# Editing an antibody Fv against a DUF1878 family protein

The target is a DUF1878 family protein from Bacillaceae: MDHLLTRIEKLEYHQTLLMKMIRSAGFEFDRLVITHNLGQPEVEEFLIMCEELNKEMLEQKAEKFIFYAPLFVQFKRRLTPKLDHREVIEACLKQRIFPELMDKLKRNIED

The starting Fv, with its heavy (HC) and light (LC) chains each numbered sequentially: VH: QVQLQESGPGLVKPSETLSLTCTVSGFKVRMYPLHWVRQAPGKGLEWLGVIGIAGQTSYNTPFTSRLTISVDTSKNQFSLKLSSVTAADTAVYYCARETTSDTLHWGQGTLVTVSS VL: EIVLTQSPDFQSVTPKEKVTITCRASQSTNAFVHWYQQKPDQSPKLLIKHNSQLESGIPSRFSGSGSGTDFTLTINSLEAEDAATYYCQQLHDDRITFGQGTKLEIK

Backbone model:
């Protein structure tokens, strides 16, 4: 028991130090993952969702849509409640995760 | 690759609870909104309800007091329970997964007959 | 809340003719309309998504158009295999709405 608590405390301390080391730009999404306690499977599912929406976005471009409101609706319907859609879109843009998709989704927030 | 299959009793007595399970393959039930739709013989499609990825439900208004949709992520299944059934609930029941296009990927459908 | 009203309810059609089915939404939304074909004892099959986008594998004689509250499905040069019931569908405010259906028969 004590050795497990000591290991957890050490890992938490090391995590704090690592977070200080990565305060520079380019890690905004990874920071949301850590601060909102997402596990690796939840991140993988998020990225799968983004890939599916990105494929749908590419199909819609041939239809000359002015707005991508349906993609935004699906993003919100499938996003984990642990994350705020406004924060995650901005973080993905800054970290260049599906940047074209996130740019289209961002336009619907400001509307 | 994406497949959905309904299962459950084909015959249910009036006033009892209709219970169906949807078994899926090619996707995880926790990643998509999941729907139930039914079709009475010779009639049109009737949406029953949806369960979202966080377990939140929205039911079609006539069914709000009788319908329960639930998910079992460990079995990769989702279910429908409709209480207090009558002959009017005789229908083909479809489970469906919501797509990224706001359309449905349909199961094969199962006929449930409500009769004494 | 949203009601989709299709027209006509039923139509008997001669092969190779053009068929037009309409779907009218009770109010305007930002949601798209999708079209399904259903043959007896089968699950609905997606034909058109997002008002006008032909689904992969669907013959080019099918097309869709419309915006706002008025949407159409068109079959150019009807084939015998197109005898079926057609439904429009919309997703809005977490709810799915179907039109009442349009049954096409071959003369």
């Amino acid at each position: 028991m004590d050795h497990l608590l000591t290991r957890i405390e050490k890992l938490e301390y090391h995590q704090t130090l690592l977070m200080k080391m990565i305060r520079s730009a380019g890690f905004e999404f990874d920071r949301l993952v850590i601060t909102h306690n997402l596990g690796q499977p939840e991140v993988e599912e998020f990225l799968i969702m983004c890939e599916e929406l990105n494929k749908e976005m590419l199909e819609q471009k041939a239809e000359k849509f002015i707005f991508y409101a349906p993609l935004f609706v699906q993003f919100k319907r499938r996003l984990t409640p642990k994350l705020d859609h406004r924060e995650v879109i901005e973080a993905c843009l800054k970290q260049r995760i599906f940047p074209e998709l996130m740019d289209k989704l961002k336009r619907n927030i400001e509307d | 690759q994406v497949q959905l299959q309904e299962s459950g009793p084909g015959l249910v007595k009036p006033s009892e609870t209709l219970s169906l399970t949807c078994t899926v393959s090619g996707f995880k039930v926790r990643m998509y909104p999941l729907h139930w739709v039914r079709q009475a013989p010779g009639k049109g499609l009737e949406w029953l309800g949806v369960i979202g990825i966080a377990g939140q439900t929205s039911y079609n208004t006539p069914f709000t007091s009788r319908l329960t949709i639930s998910v079992d992520t460990s079995k990769n299944q989702f279910s429908l329970k409709l209480s207090s059934v009558t002959a009017a609930d005789t229908a083909v029941y479809y489970c469906a997964r919501e797509t990224t296009s706001d359309t449905l990927h349909w199961g094969q459908g199962t006929l449930v007959t409500v009769s004494s | 809340e949203i009601v989709l009203t299709q027209s006509p309810d039923f139509q008997s059609v001669t092969p190779k003719e053009k068929v037009t089915i309409t779907c009218r939404a009770s109010q305007s939304t930002n949601a798209f309309v999708h079209w399904y074909q259903q043959k007896p004892d089968q699950s609905p099959k997606l034909l058109i998504k997002h008002n006008s986008q032909l689904e992969s594998g669907i013959p080019s004689r099918f097309s869709g158009s419309g915006s706002g509250t008025d949407f159409t499905l068109t079959i150019n040069s009807l084939e015998a295999e197109d005898a079926a019931t057609y439904y429009c569908q919309q997703l809005h405010d977490d709810r799915i709405t179907f039109g009442q259906g349009t049954k096409l028969e071959i003369k």

All structures and effects on binding described here are computed predictions, not measurements.

1. The first variant pairs HC M31E in CDR-H1 with HC T100N in CDR-H3, and it is expected to reduce affinity sharply. In the starting design, HC M31 lies against target E45 and I48, and HC T100 against target E52 and L53. The variant cannot be placed reliably, so its contacts are unknown, though a carboxylate beside target E45 is a plausible liability. The starting design remains the baseline.

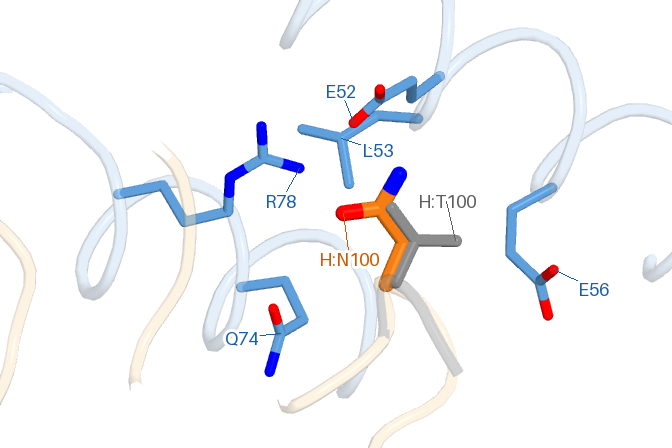
HC T100N overlaid on the baseline pose, with the old side chain gray, the new one orange, and target E52, L53, E56, Q74 and R78 blue. Dashes in these pictures mark polar contacts in a single prediction; only those that persist from model to model count as bonds in the text.

2. With HC E98D in CDR-H3 and LC D94E in CDR-L3, the modelled interaction gets much weaker. The original acids form salt bridges with target R77, and HC E98 also hydrogen-bonds to target Q74. Charge is conserved, yet no convincing binding mode emerges, which suggests that side-chain length matters around this arginine. Neither edit is kept.

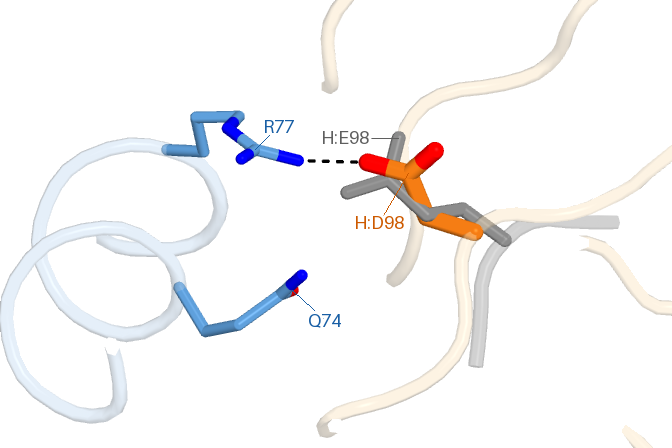
HC E98D beside target Q74 and R77.

3. HC T100V, together with LC F32L in CDR-L1, is favored by the calculation. The valine retains target E52 and L53 and adds E56, while the leucine keeps target P70 and picks up F67. Nearby, LC H50 also meets target F67, and farther off HC R30 settles against target E45. Better nonpolar fit probably accounts for the gain, although I cannot divide it between the edits. This becomes the baseline.

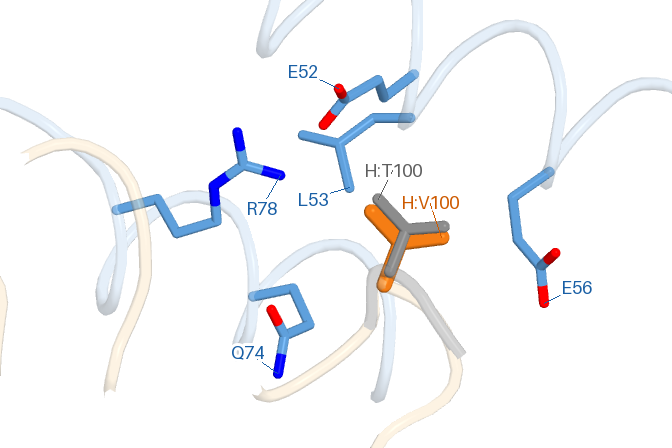
HC T100V among target E52, L53, E56, Q74 and R78.

4. Combining HC Y32A in CDR-H1 with LC L91F in CDR-L3 leaves predicted affinity about level. Alanine gives up the tyrosine's hydrogen bond to target E52 and most of its contact with target R78. That arginine also loses its bond to the HC M31 backbone and ends up near the like-charged HC R97. The phenylalanine, however, rests on target R77, which the leucine only grazes. Gains and losses may cancel, and the baseline stays.

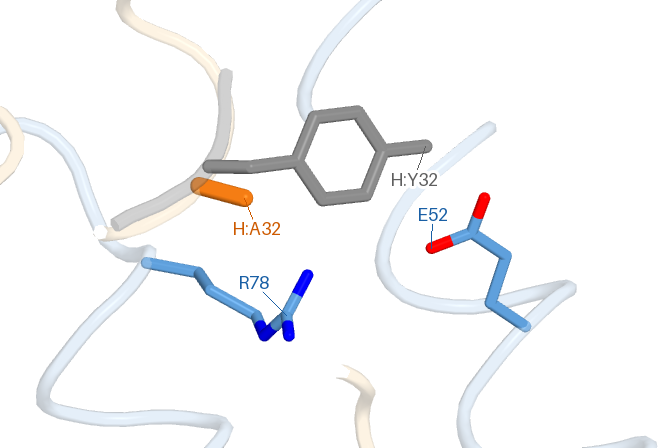
HC Y32A with target E52 and R78.

5. The calculation disfavors HC E98L with LC L32V. HC L98 still lies against target R77 but can supply neither the salt bridge nor the hydrogen bond to target Q74, and the shorter LC V32 keeps target F67 while losing P70. Neighbors step in, with HC D102 pairing with target R77 and HC T99 making a backbone hydrogen bond to target Q74, but apparently they do not compensate. Both edits are dropped.

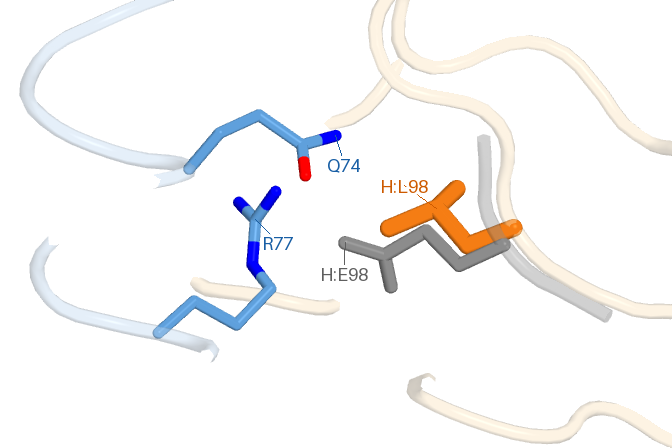
HC E98L next to target Q74 and R77.

6. HC D102G and HC T103S, adjacent in CDR-H3, are expected to enhance affinity. The edited side chains do not explain it: glycine forfeits a hydrogen bond to target Q74, and HC position 103 has no persistent contact either way. The loop may instead be resettling. HC E98 and T99 gain backbone hydrogen bonds to target R78 as HC M31 loses its own, HC P33 shifts from target R78 to R77, and HC S101 loses its bond to target E56. Both edits enter the baseline.

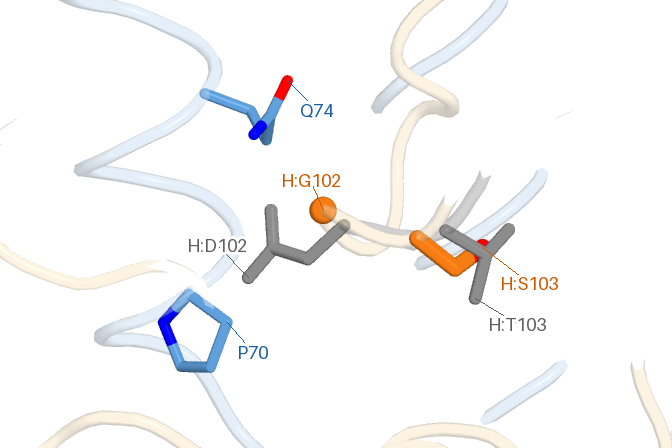
HC D102G and HC T103S with target P70 and Q74.

7. Next come LC K49N in the framework and LC Q53E in CDR-L2, which the calculation strongly disfavors. In the baseline, LC K49 forms salt bridges with target E56 and E59, and LC Q53 skims target E56, E59, Q60 and E63. The variant has no trustworthy pose, but removing a positive charge and adding a negative one over this acidic patch is a likely cause. The baseline is unchanged.

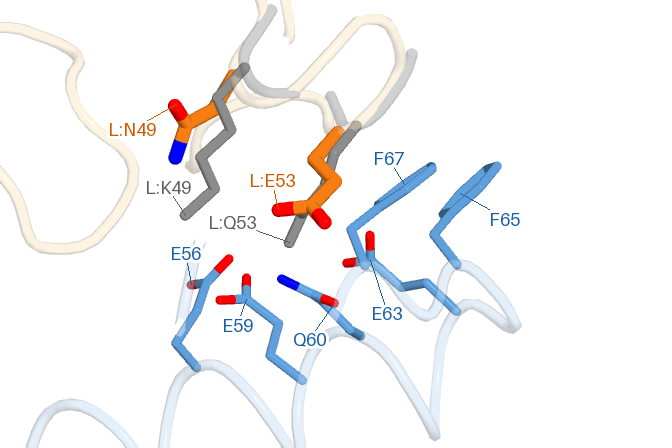
LC K49N and LC Q53E overlaid on the baseline pose, with target E56, E59, Q60, E63, F65 and F67.

8. A large reduction in affinity is expected from HC R30H in CDR-H1 with HC E98D. The baseline arginine pairs with target E45, and the glutamate engages target Q74, R77 and R78. The new complex is too uncertain to read. HC E98D is shared with variant 2, which casts suspicion on the shorter acid, although it is never tested alone. Neither edit is retained.

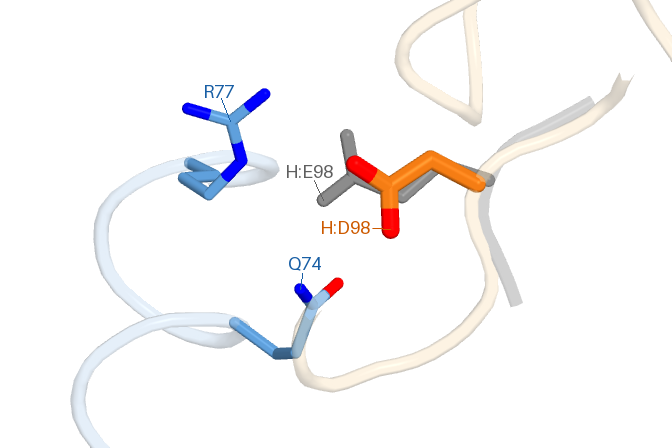
HC E98D superimposed on the baseline pose near target Q74 and R77.

9. The modelled interaction gets weaker with HC K28S in CDR-H1 and LC L91Y. The tyrosine preserves the leucine's contact with target R77 and adds a hydrogen bond to it, but the serine loses the lysine's salt bridge to target E45 and makes no lasting contact. My reading is that the lost charge pair outweighs the new bond. The baseline stands.

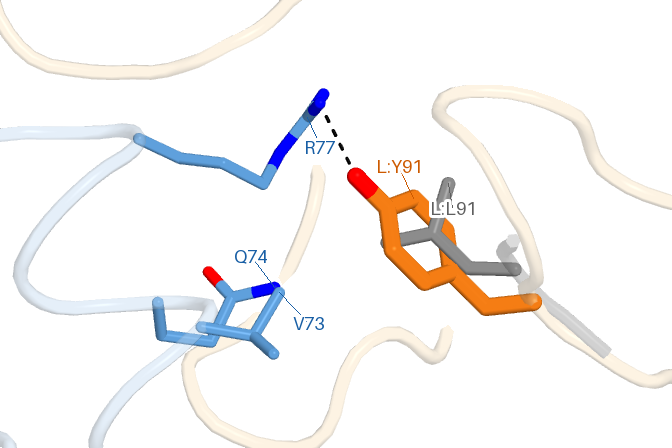
LC L91Y beside target V73, Q74 and R77.

10. HC T99S with HC V100H, both in CDR-H3, is expected to reduce affinity greatly. The histidine hydrogen-bonds to target E56 but leaves target L53, and the backbone bonds from HC positions 98 and 99 to target R78 disappear. HC M31 regains its bond to that arginine, and LC L32 reaches target F65. A larger, polar ring may unseat the loop, though the serine could contribute too. Both edits are discarded.

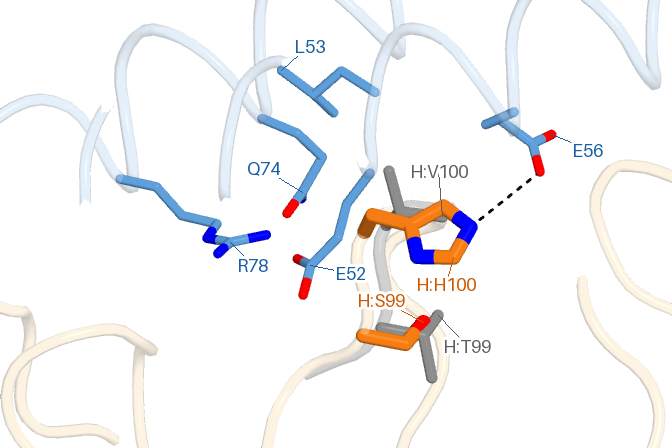
HC T99S and HC V100H with target E52, L53, E56, Q74 and R78.

11. When HC E98W is combined with LC Q53H, the modelled interaction becomes far weaker. No dependable pose is available to compare with the baseline. Since LC Q53 only brushes the target, I suspect mainly the tryptophan, which puts a bulky neutral ring where a carboxylate meets target Q74 and R77. The baseline carries on.

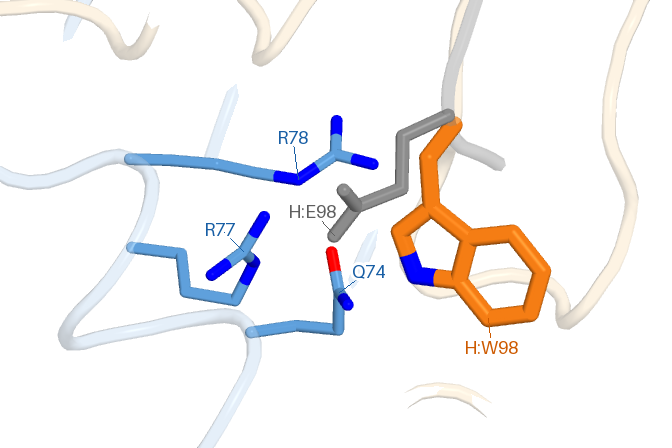
HC E98W overlaid on the baseline pose beside target Q74, R77 and R78.

12. HC M31V plus LC Q53A is disfavored by the calculation. Methionine spans target E45 and I48, whereas valine reaches only E45. The alanine shrinks an already faint contact to a graze of target E63. Losing the hydrophobic contact with target I48 is a reasonable explanation, but either shortening could matter, and neither is kept.

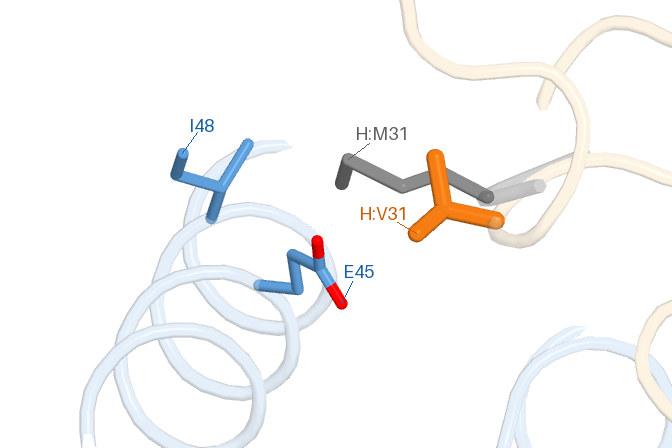
HC M31V with target E45 and I48.

13. In CDR-L2, LC S52K and LC Q53V make the modelled interaction stronger. Both positions go from marginal contact to real packing: the lysine against target F65, and the valine against target E59, E63 and F65. LC H50 also closes onto target E56 and Q60. Covering the phenyl ring with aliphatic carbon probably helps, and the lysine shows no salt bridge. The pair joins the baseline.

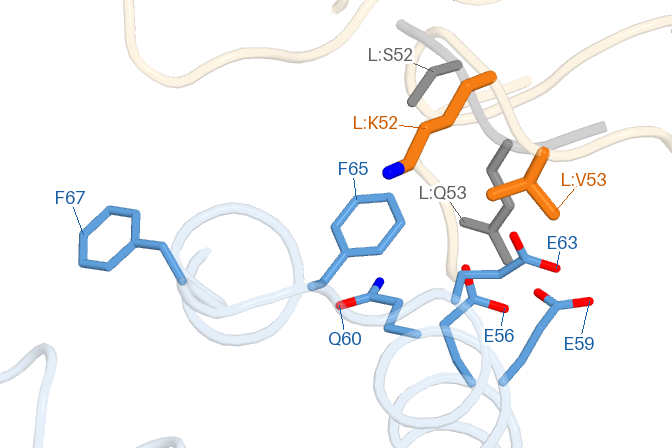
LC S52K and LC Q53V among target E56, E59, Q60, E63, F65 and F67.

14. HC S101M in CDR-H3, with LC V53A, is expected to reduce affinity. The serine hardly reaches target E56, while methionine lies across target E56, P70 and L71. Against that, alanine surrenders nearly all the valine's packing, and HC E98 and T99 lose their backbone bonds to target R78 as HC M31 recovers its own. These losses seem to dominate, even with LC L32 and H50 now touching target F67. The baseline is retained.

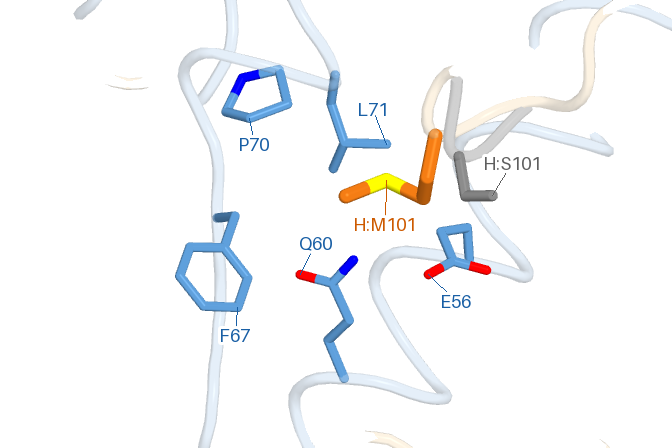
HC S101M with target E56, Q60, F67, P70 and L71.

15. With LC K52D and LC V53I, the modelled interaction weakens. The aspartate forms a salt bridge with target K64, and the isoleucine rests on target Q60 instead of E59, E63 and F65. Both positions have thus left target F65, which suggests that covering the ring is worth more than the new charge pair. Neither edit goes forward.

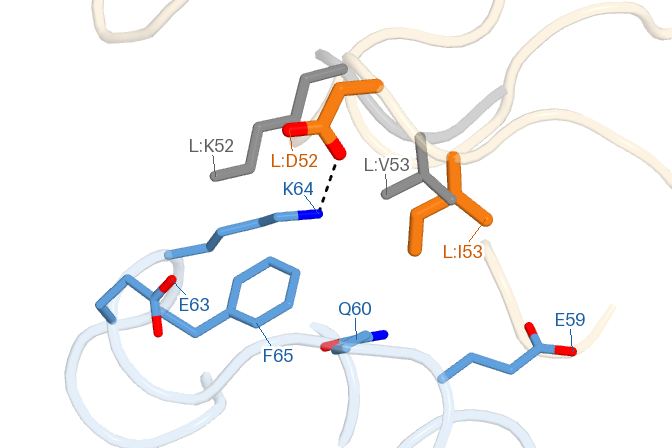
LC K52D and LC V53I near target E59, Q60, E63, K64 and F65.

16. The calculation is essentially indifferent to HC R30S with LC N30D in CDR-L1. The serine loses the salt bridge to target E45, while the aspartate keeps the asparagine's contact with target A69 and adds F67. Either the effects offset each other or HC R30 is dispensable, perhaps because HC K28 pairs with the same glutamate. The baseline does not change.

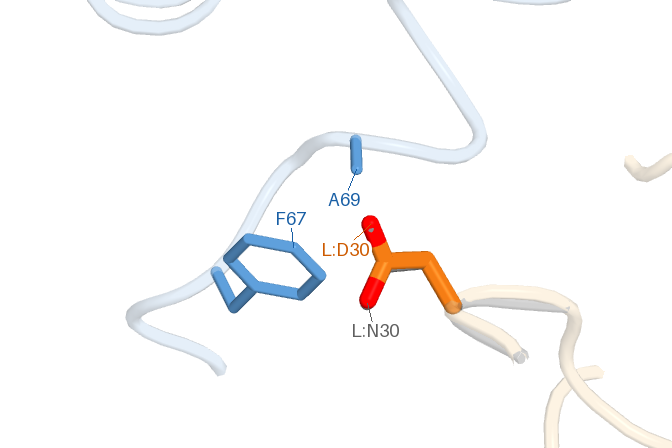
LC N30D beside target F67 and A69.

17. LC K49R and LC K52M are expected to leave affinity much as it is. Arginine preserves the salt bridges to target E56 and E59, and methionine preserves the contact with target F65, with some reshuffling of nearby packing. This fits a need for positive charge at LC position 49 and for a long carbon chain at LC position 52. The baseline keeps both lysines.

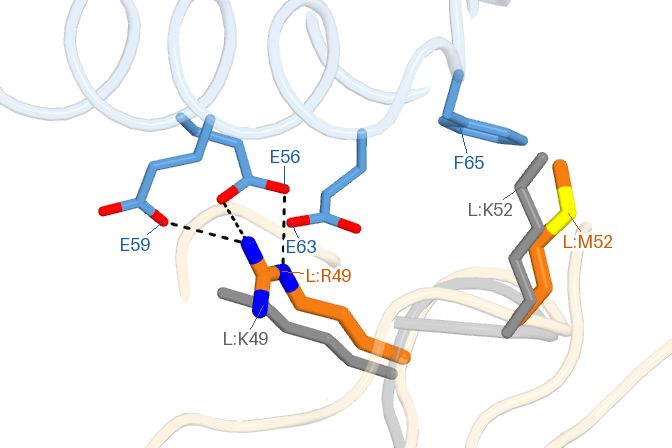
LC K49R and LC K52M with target E56, E59, E63 and F65.

18. Pairing HC S101R with LC V53L is disfavored by the calculation. The arginine gains salt bridges to target E56 and E59, but LC K49 loses its own to target E56, so the cations appear to compete. The leucine holds only target E63, giving up the valine's contacts with target E59 and F65. Neither edit is adopted.

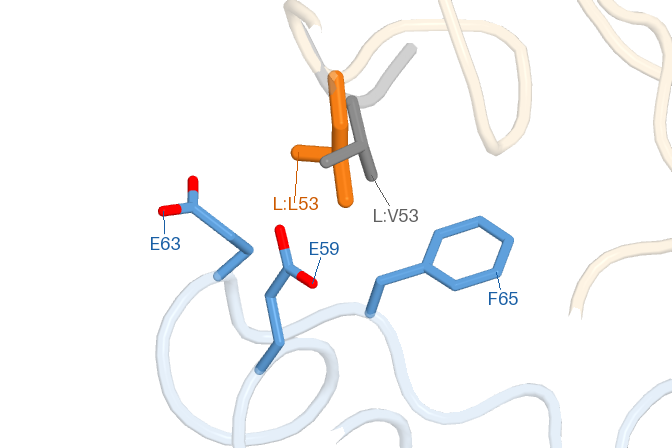
LC V53L next to target E59, E63 and F65.

The best design overall is variant 13, which carries HC T100V, D102G and T103S with LC F32L, S52K and Q53V. Its modelled interaction is far stronger than that of the starting design, and its interface is predicted with confidence.

Its sequence is: VH: QVQLQESGPGLVKPSETLSLTCTVSGFKVRMYPLHWVRQAPGKGLEWLGVIGIAGQTSYNTPFTSRLTISVDTSKNQFSLKLSSVTAADTAVYYCARETVSGSLHWGQGTLVTVSS VL: EIVLTQSPDFQSVTPKEKVTITCRASQSTNALVHWYQQKPDQSPKLLIKHNKVLESGIPSRFSGSGSGTDFTLTINSLEAEDAATYYCQQLHDDRITFGQGTKLEIK

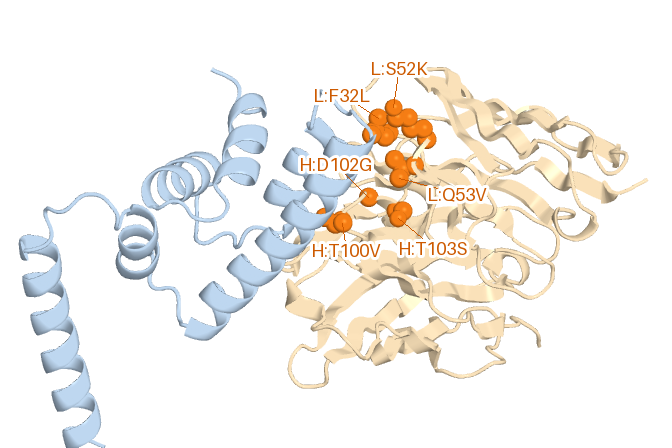
The whole final complex, with the target pale blue, the binder pale orange, and side chains that differ from the start as orange spheres.

What the predictions favor against this largely helical site is charge matched patch by patch. Target R77 takes acids, with HC E98 and LC D94 at their original lengths; every variant replacing HC E98 is disfavored, though each carries a second edit. Target E56 and E59 take lysine or arginine at LC position 49, with LC H50 hydrogen-bonding alongside to target E56 and Q60. Target E45 pairs with HC K28 and R30, of which the arginine looks easier to spare.

Around those charges, the calculation favors aliphatic side chains of a particular size: HC M31 reaching target I48, HC V100 on target L53, LC L32 on target P70, and LC V53 with lysine or methionine at LC position 52 over target F65. It also favors HC G102 and S103 together, which accompany backbone hydrogen bonding between CDR-H3 and target R78. HC P33, I53 and A54 contact the stretch from target R77 to P81, but their preferences are untested.

Since all edits come in pairs, the cautions are inferences as well. The predictions argue against acids facing the target's glutamates, asparagine or histidine at HC position 100, and anything smaller or larger than valine at LC position 53. They also argue against adding a salt bridge or hydrogen bond at the cost of established packing or an existing charge pair.